The target is a plasmid stabilization protein from Polaribacter, or possibly one domain of it, and the binder is a helical miniprotein of 89 residues.

Target sequence: MIIKWTDLAYDSFEDEIDFIINKWNKKEALKFSVLVQGFLILLEENPYLGKMSSYKGFRQFVLSTQTKIWYKIDEKMEIIYISFFWNNKKHPTNLIKYLK

Starting binder sequence: MSISSTIFKAFLKFINKELKIAKDYIKKLKKSKKGKKKRERVKKIEKAVQKAIEQLSEIEKSGSSSESYEKLLDLYYDVSIYLFMLANL

The two are predicted to dock like this:
Amino acid sequence: MIIKWTDLAYDSFEDEIDFIINKWNKKEALKFSVLVQGFLILLEENPYLGKMSSYKGFRQFVLSTQTKIWYKIDEKMEIIYISFFWNNKKHPTNLIKYLK
Amino acid sequence: MSISSTIFKAFLKFINKELKIAKDYIKKLKKSKKGKKKRERVKKIEKAVQKAIEQLSEIEKSGSSSESYEKLLDLYYDVSIYLFMLANL
């Protein structure tokens, strides 16, 4: 399947990079980007790797102790849409806004 | 920590190659990308890559030192992240 990023996925990835840089350093931010790249390679081979969520069509995968990646599969088009990155330190009510 | 002048020069050359790759990505993306949001993202990374090129030149002029090596590491981390973002646009 082909992986595509939504605008929210891009914005939330940048936010996560900025969070990691501020909390730790740029080295840890690079490690996070390498972790994301490794997950995307696995996801292309196994689109159902992430757990089904209670929100219709959304799947989630734990990337690290603080960050989950959320995605949807368009089986008809054979596209995996990376929907957003979620940081566990954020208020859970904001997560519902992303799941629309 | 200080490193040999030979290793310092090799690291400069490596980062310069990475920046050249980033410029090639940007060139290709400018030809293929048509959405306003995607063009804005490409422009943002292009400015960051241009700043990184200038920073590399300044580090080279400073010569090998522990401070210059830390700046090179910092720049390497930035450029590596830019390449990841460009590959996923």
């Amino acid at each position: 399947m082909i992986i595509k990023w939504t605008d929210l996925a891009y914005d939330s990835f940048e936010d996560e990079i900025d969070f990691i840089i501020n909390k730790w350093n740029k080295k840890e931010a690079l490690k996070f980007s390498v972790l994301v790249q490794g997950f995307l390679i696995l996801l292309e081979e196994n689109p159902y790797l992430g757990k089904m969520s209670s929100y219709k069509g959304f799947r989630q995968f734990v990337l690290s102790t603080q960050t989950k990646i959320w995605y949807k599969i368009d089986e008809k088009m054979e596209i995996i849409y990376i929907s957003f990155f979620w940081n566990n330190k954020k208020h859970p009510t904001n997560l519902i806004k992303y799941l629309k | 920590m200080s490193i040999s002048s030979t290793i310092f020069k090799a690291f400069l050359k490596f980062i310069n190659k990475e920046l050249k790759i980033a410029k090639d990505y940007i060139k290709k993306l400018k030809k293929s990308k048509k959405g306003k949001k995607k063009r804005e993202r490409v422009k943002k990374i292009e400015k960051a890559v241009q700043k990184a090129i200038e920073q590399l030149s300044e580090i080279e002029k400073s010569g090998s030192s522990s401070e210059s090596y830390e700046k090179l590491l910092d720049l390497y981390y930035d450029v590596s992240i830019y390449l990841f973002m460009l590959a996923n646009l």

The site is mostly helical. It includes the target's acidic Asp7, Asp11 and Glu14, its basic Lys26 and Lys27, and a largely hydrophobic surface formed by Tyr10, Phe13, Ala29, Leu30 and Val36, with Trp5 on a strand. Every structure and effect described here comes from a computational model and remains untested by experiment.

Each round mutates the working design, the best binder so far. Mutated positions always belong to the binder.

Problem: Arg41, in the binder's second helix, forms salt bridges with the target's Asp7 and Asp11, hydrogen-bonds to the Asp7 backbone and rests against Tyr10. What happens on changing arginine 41 to lysine?

Solution: Predicted binding is much weaker, and the model finds no reliable placement for the binder. Lysine keeps the charge, but its single amino group probably cannot reach as many partners as arginine's broad guanidinium group. The starting sequence remains the working design.

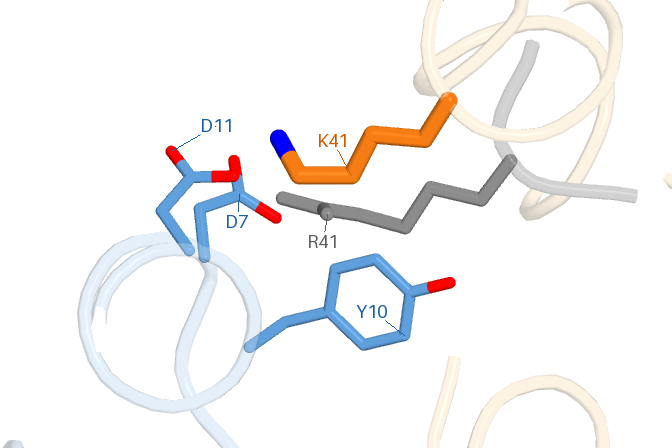
Arginine 41 to lysine near Asp7, Tyr10 and Asp11, with the old side chain gray, the new one orange and target residues blue. These views use one predicted model apiece and draw its polar contacts as dashes; the text goes by what most predictions agree on, which may be fewer bonds.

Problem: Phe11, in the first helix, has no lasting contact with the target, while Asn88, in the third, packs against and hydrogen-bonds to the target's Trp5. What follows from phenylalanine 11 to threonine together with asparagine 88 to glutamine?

Solution: The modelled interface improves greatly, and both mutations enter the working design. Thr11 also stays clear of the target, Gln88 keeps both interactions with Trp5, and the binder's Phe84 loses touch with the target's Ser33. The longer glutamine may meet Trp5 more comfortably, but the contacts do not explain the gain, and neither mutation can be credited alone.

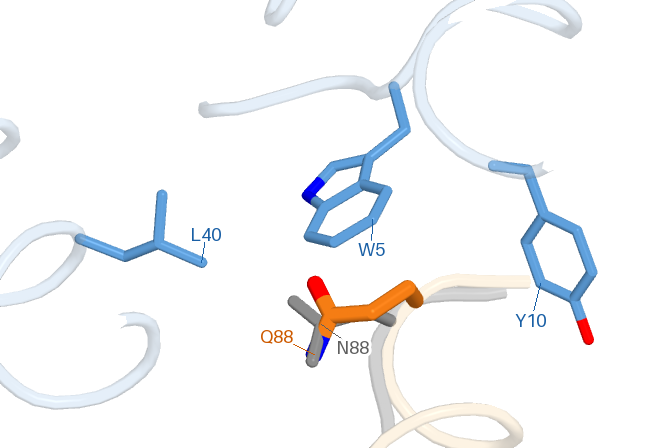
Asparagine 88 to glutamine, with the target's Trp5, Tyr10 and Leu40.

Problem: Phe84, in the third helix, sits among the target's Trp5, Phe13, Val36 and Gln37. How does phenylalanine 84 to tryptophan fare?

Solution: This variant is expected to be a much weaker binder and is set aside. No dependable structure of the complex emerges, perhaps because the double ring is too bulky for the space phenylalanine fills.

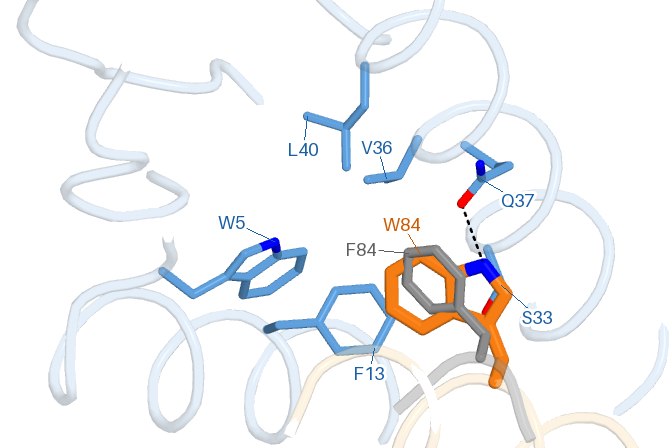
Phenylalanine 84 to tryptophan amid the target's Trp5, Phe13, Val36 and Gln37.

Problem: Ile15, in the first helix, makes no regular target contact, whereas Arg41 engages the target's Asp7, Tyr10 and Asp11. What comes of isoleucine 15 to threonine with arginine 41 to phenylalanine?

Solution: The pair is predicted to destabilize the complex severely, leaving the binder's position uncertain, and is dropped. Phenylalanine cannot form salt bridges, a likely cause, although Thr15 might also disturb the binder's fold.

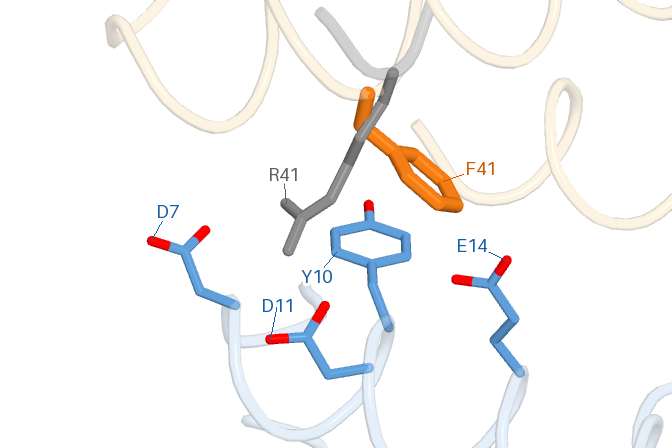
Arginine 41 to phenylalanine beside the target's Asp7, Tyr10, Asp11 and Glu14.

Problem: Asp74, in the third helix, lies against the target's Lys26, and Gln88 packs and hydrogen-bonds with its Trp5. What is the effect of aspartate 74 to serine plus glutamine 88 to methionine?

Solution: Predicted binding is about the same, so the working design stands. Ser74 hydrogen-bonds to Lys26, Met88 keeps the packing on Trp5 without the hydrogen bond, and Phe84 reaches the target's Leu40. Both positions may be tolerant, or a gain at one may offset a loss at the other.

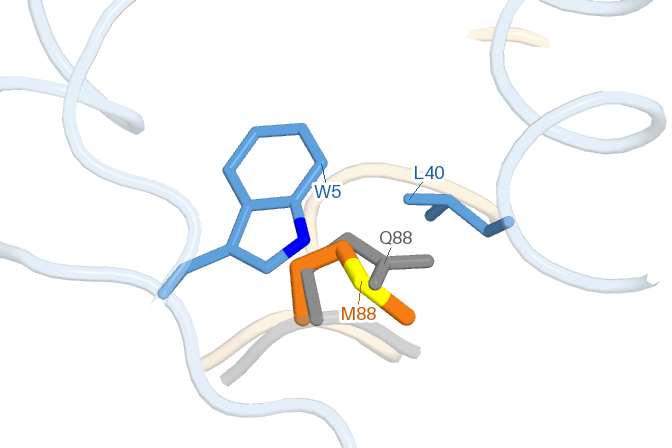
Glutamine 88 to methionine, with the target's Trp5 and Leu40.

Problem: Phe84 contacts the target's Trp5, Phe13, Val36 and Gln37. What does phenylalanine 84 to methionine do?

Solution: The modelled interface deteriorates, and phenylalanine stays. Met84 touches a different set of target residues: Leu30, Ser33 and Val34. Taken with the tryptophan result, this suggests that hydrophobicity is not enough and that the site suits the size and shape of a single flat ring.

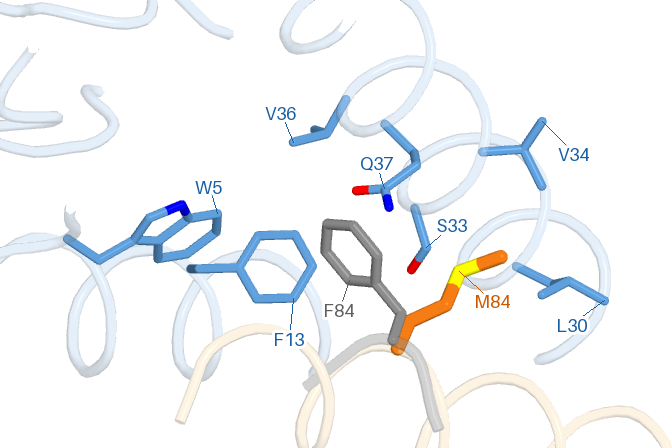
Phenylalanine 84 to methionine among the target's Trp5, Phe13, Leu30, Ser33 and Val34.

Problem: Asp74 leans on the target's Lys26. How does the complex respond to aspartate 74 to asparagine?

Solution: The modelled interface is essentially unchanged, and the mutation is not adopted. Asn74 only grazes Lys26, while Phe84 again reaches the target's Leu40. The charge at position 74 seems dispensable, possibly because the binder's Asp78 already pairs with that lysine.

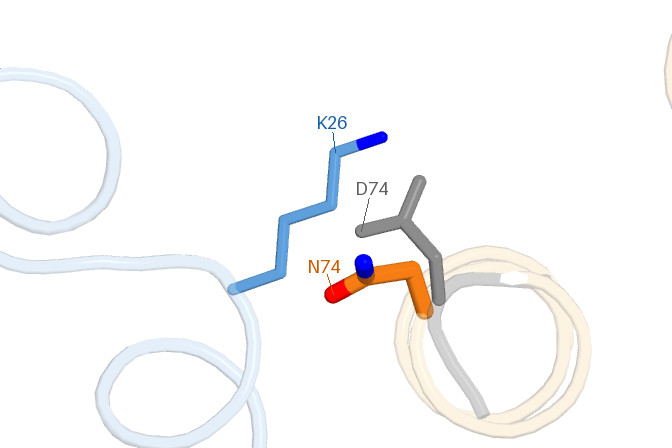
Aspartate 74 to asparagine near the target's Lys26.

Problem: Ile81, in the third helix, nestles against the target's Ala29 and Leu30. What results from isoleucine 81 to phenylalanine?

Solution: Predicted binding is far weaker, so isoleucine is retained. The model cannot settle on an arrangement of the two proteins. Packing against a residue as small as alanine implies a close approach, which probably leaves no room for a ring.

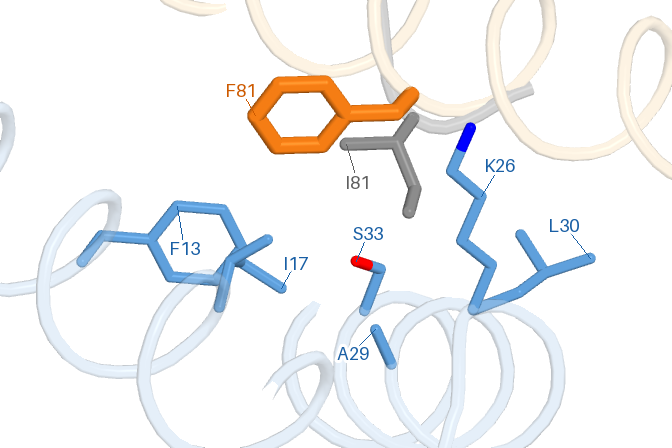
Isoleucine 81 to phenylalanine, with the target's Phe13, Ile17, Ala29 and Leu30.

Problem: Arg41 bridges the target's Asp7 and Asp11, and Tyr77, in the third helix, lies across its Lys26, Lys27 and Leu30. What if we change arginine 41 to histidine and tyrosine 77 to tryptophan?

Solution: A much weaker binder is expected, with no trustworthy bound structure, and neither mutation is kept. Histidine is shorter than arginine and mostly neutral, which could account for the whole loss, so tryptophan's own effect is unknown.

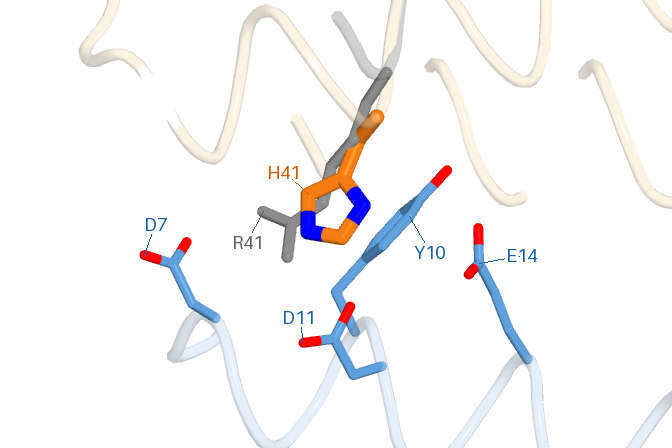
Arginine 41 to histidine near the target's Asp7, Tyr10, Asp11 and Glu14.

Problem: Arg41 reaches the target's Asp7, Tyr10 and Asp11. What happens with arginine 41 to serine alone?

Solution: The mutation is predicted to destabilize the complex greatly and is discarded. Again the binder has no convincing placement. Serine can hydrogen-bond, but it is uncharged and presumably too short to reach the aspartates.

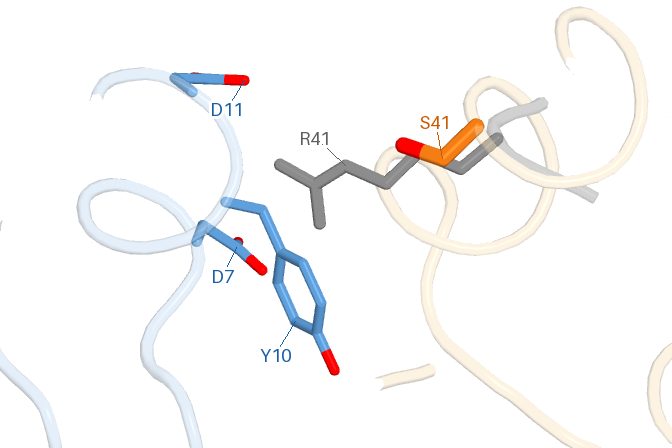
Arginine 41 to serine, with the target's Asp7, Tyr10 and Asp11.

Problem: Leu89, the binder's terminal residue just beyond the third helix, rests on the target's Tyr10. What does leucine 89 to isoleucine bring?

Solution: Predicted binding is stronger, and Ile89 joins the working design. It still packs on Tyr10, and Phe84 picks up the target's Leu40. That extra contact also appeared in rounds with no gain, so it is a poor explanation by itself. Isoleucine's earlier branch point may simply fit the tyrosine ring better.

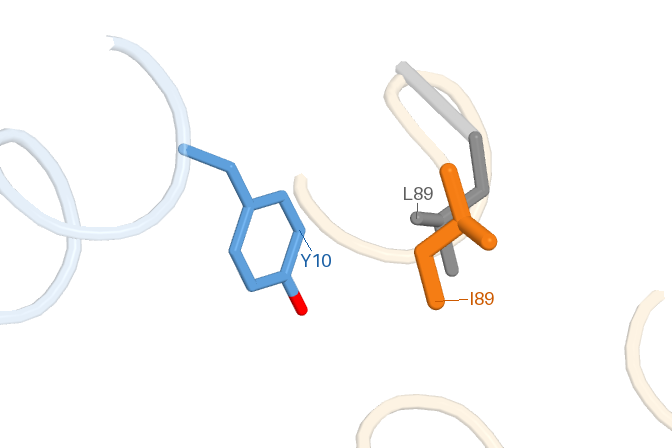
Leucine 89 to isoleucine against the target's Tyr10.

Problem: Ser80, in the third helix, touches the target's Leu30, while Arg41 holds its Asp7 and Asp11. How does arginine 41 to phenylalanine fare alongside serine 80 to isoleucine?

Solution: The modelled interface deteriorates sharply, and the working design stays as it is. The model yields no credible complex. Loss of the arginine is the likely cause, as in earlier rounds, so we cannot judge Ile80 separately.

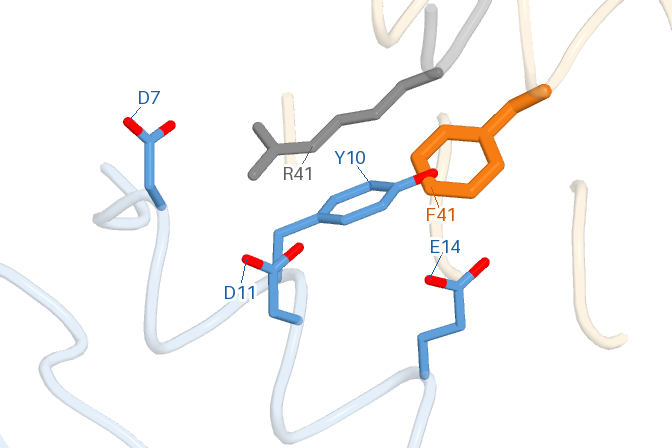
Arginine 41 to phenylalanine, overlaid on the earlier design's pose, with the target's Asp7, Tyr10, Asp11 and Glu14.

Problem: Asp78, in the third helix, packs against the target's Lys26 and forms a salt bridge with it. What follows from aspartate 78 to leucine?

Solution: The variant is expected to bind about as well as before and is not carried forward. Leu78 keeps the packing without the salt bridge, and Asp74 also makes contact with Lys26. An exposed ion pair competes with water, so this one may contribute little, or Asp74 may compensate.

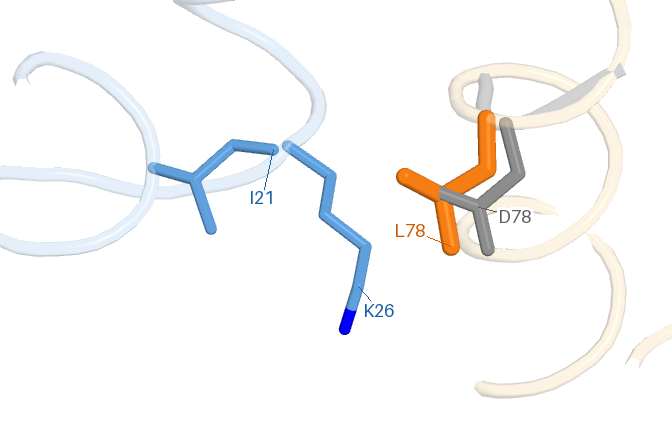
Aspartate 78 to leucine near the target's Ile21 and Lys26.

Problem: Arg41 still meets the target's Asp7, Tyr10 and Asp11. What does arginine 41 to lysine do in the present working design?

Solution: Predicted binding is once more much weaker, and arginine stays, but this time there is a structure to inspect. Lys41 keeps Tyr10 and the Asp11 salt bridge while losing every contact with Asp7, including the backbone hydrogen bond. The binder's Lys38 pairs with Asp7 instead, its Lys37 loses the salt bridge to Asp11, and its Asp74 touches the target's Lys26. Separate lysines apparently cannot replace one arginine holding both aspartates.

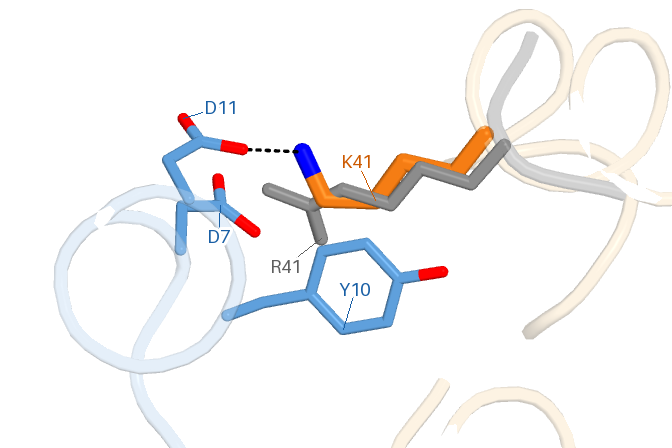
Arginine 41 to lysine beside the target's Asp7, Tyr10 and Asp11.

Problem: Tyr77 covers the target's Lys26, Lys27 and Leu30. What is the result of tyrosine 77 to lysine?

Solution: This is expected to be a far weaker binder and is left behind. Lys77 touches the same residues, though Ser80 slips off Leu30. The mutation removes a broad ring and puts a positive charge beside the target's lysines, so poorer packing and repulsion probably both contribute.

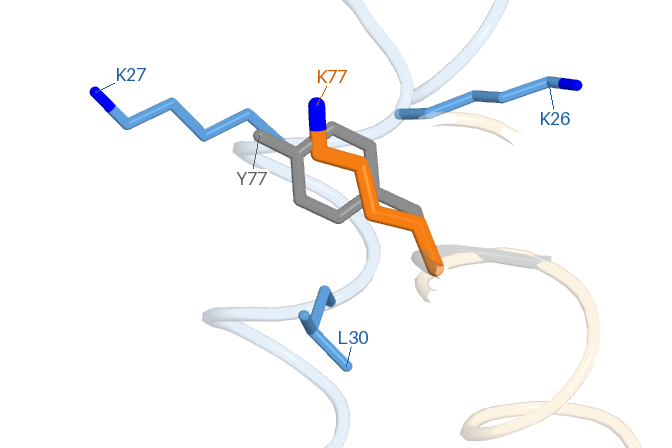
Tyrosine 77 to lysine, with the target's Lys26, Lys27 and Leu30.

Problem: Ile7, in the binder's first helix, has no persistent target contact. What comes of isoleucine 7 to alanine?

Solution: The mutation is predicted to stabilize the complex and enters the working design. Ala7 stays away from the target too, so contacts offer no explanation. Alanine favors helices and may help the binder hold its shape.

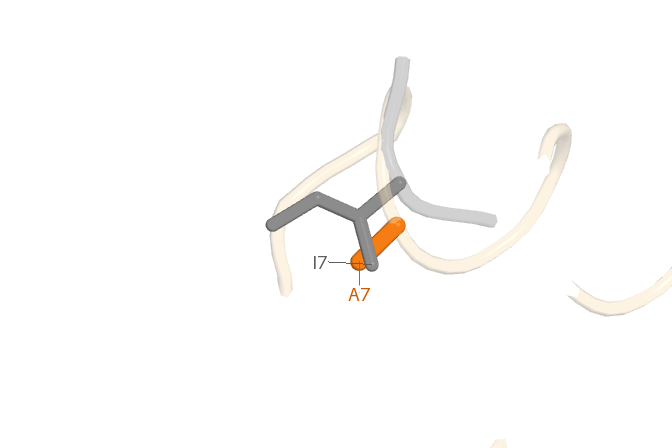
Isoleucine 7 to alanine, with no target residue near enough to be drawn.

This working design is the best overall. It carries Ala7, Thr11, Gln88 and Ile89, its interface is modelled with confidence, and its predicted binding is much stronger than at the start.

Final binder sequence: MSISSTAFKATLKFINKELKIAKDYIKKLKKSKKGKKKRERVKKIEKAVQKAIEQLSEIEKSGSSSESYEKLLDLYYDVSIYLFMLAQI

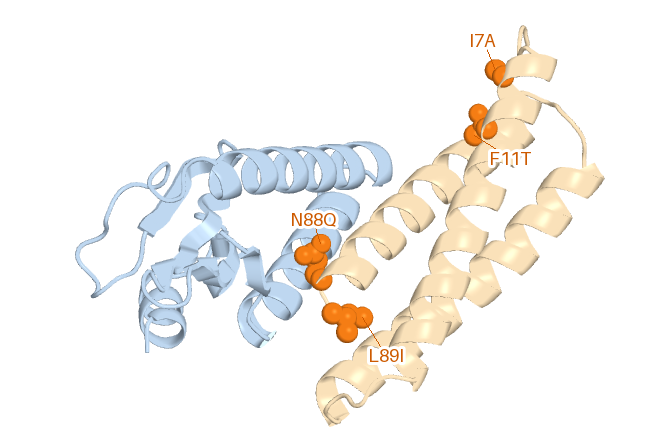
The final complex, with the target pale blue, the binder pale orange and the side chains that differ from the start as orange spheres.

What does this target want from a binder? At its acidic patch, the predictions favor arginine at position 41, spanning Asp7 and Asp11 and lying against Tyr10. Every variant without it fares far worse in the model, even with lysine. The binder's Lys37 and Lys44 add salt bridges to Asp11 and Glu14, though neither was mutated.

Along the hydrophobic surface, the predictions favor closely fitted side chains: Ile81 against the target's Ile17, Ala29 and Leu30, Phe84 among its Trp5, Phe13, Val36, Gln37 and Leu40, and Ile89 on its Tyr10. The untested Met85 also covers Tyr10, Phe13 and Glu14, while Gln88 hydrogen-bonds to Trp5. Near the target's lysines, tyrosine is favored at position 77, whereas the negative charge at either 74 or 78 appears optional.

The modelled results argue against replacing Arg41, placing a ring at 81, exchanging Phe84 for a bulkier or more flexible side chain, or putting a positive charge at 77. They also suggest looking beyond the interface, since a small change in the binder's first helix can improve predicted binding without touching the target.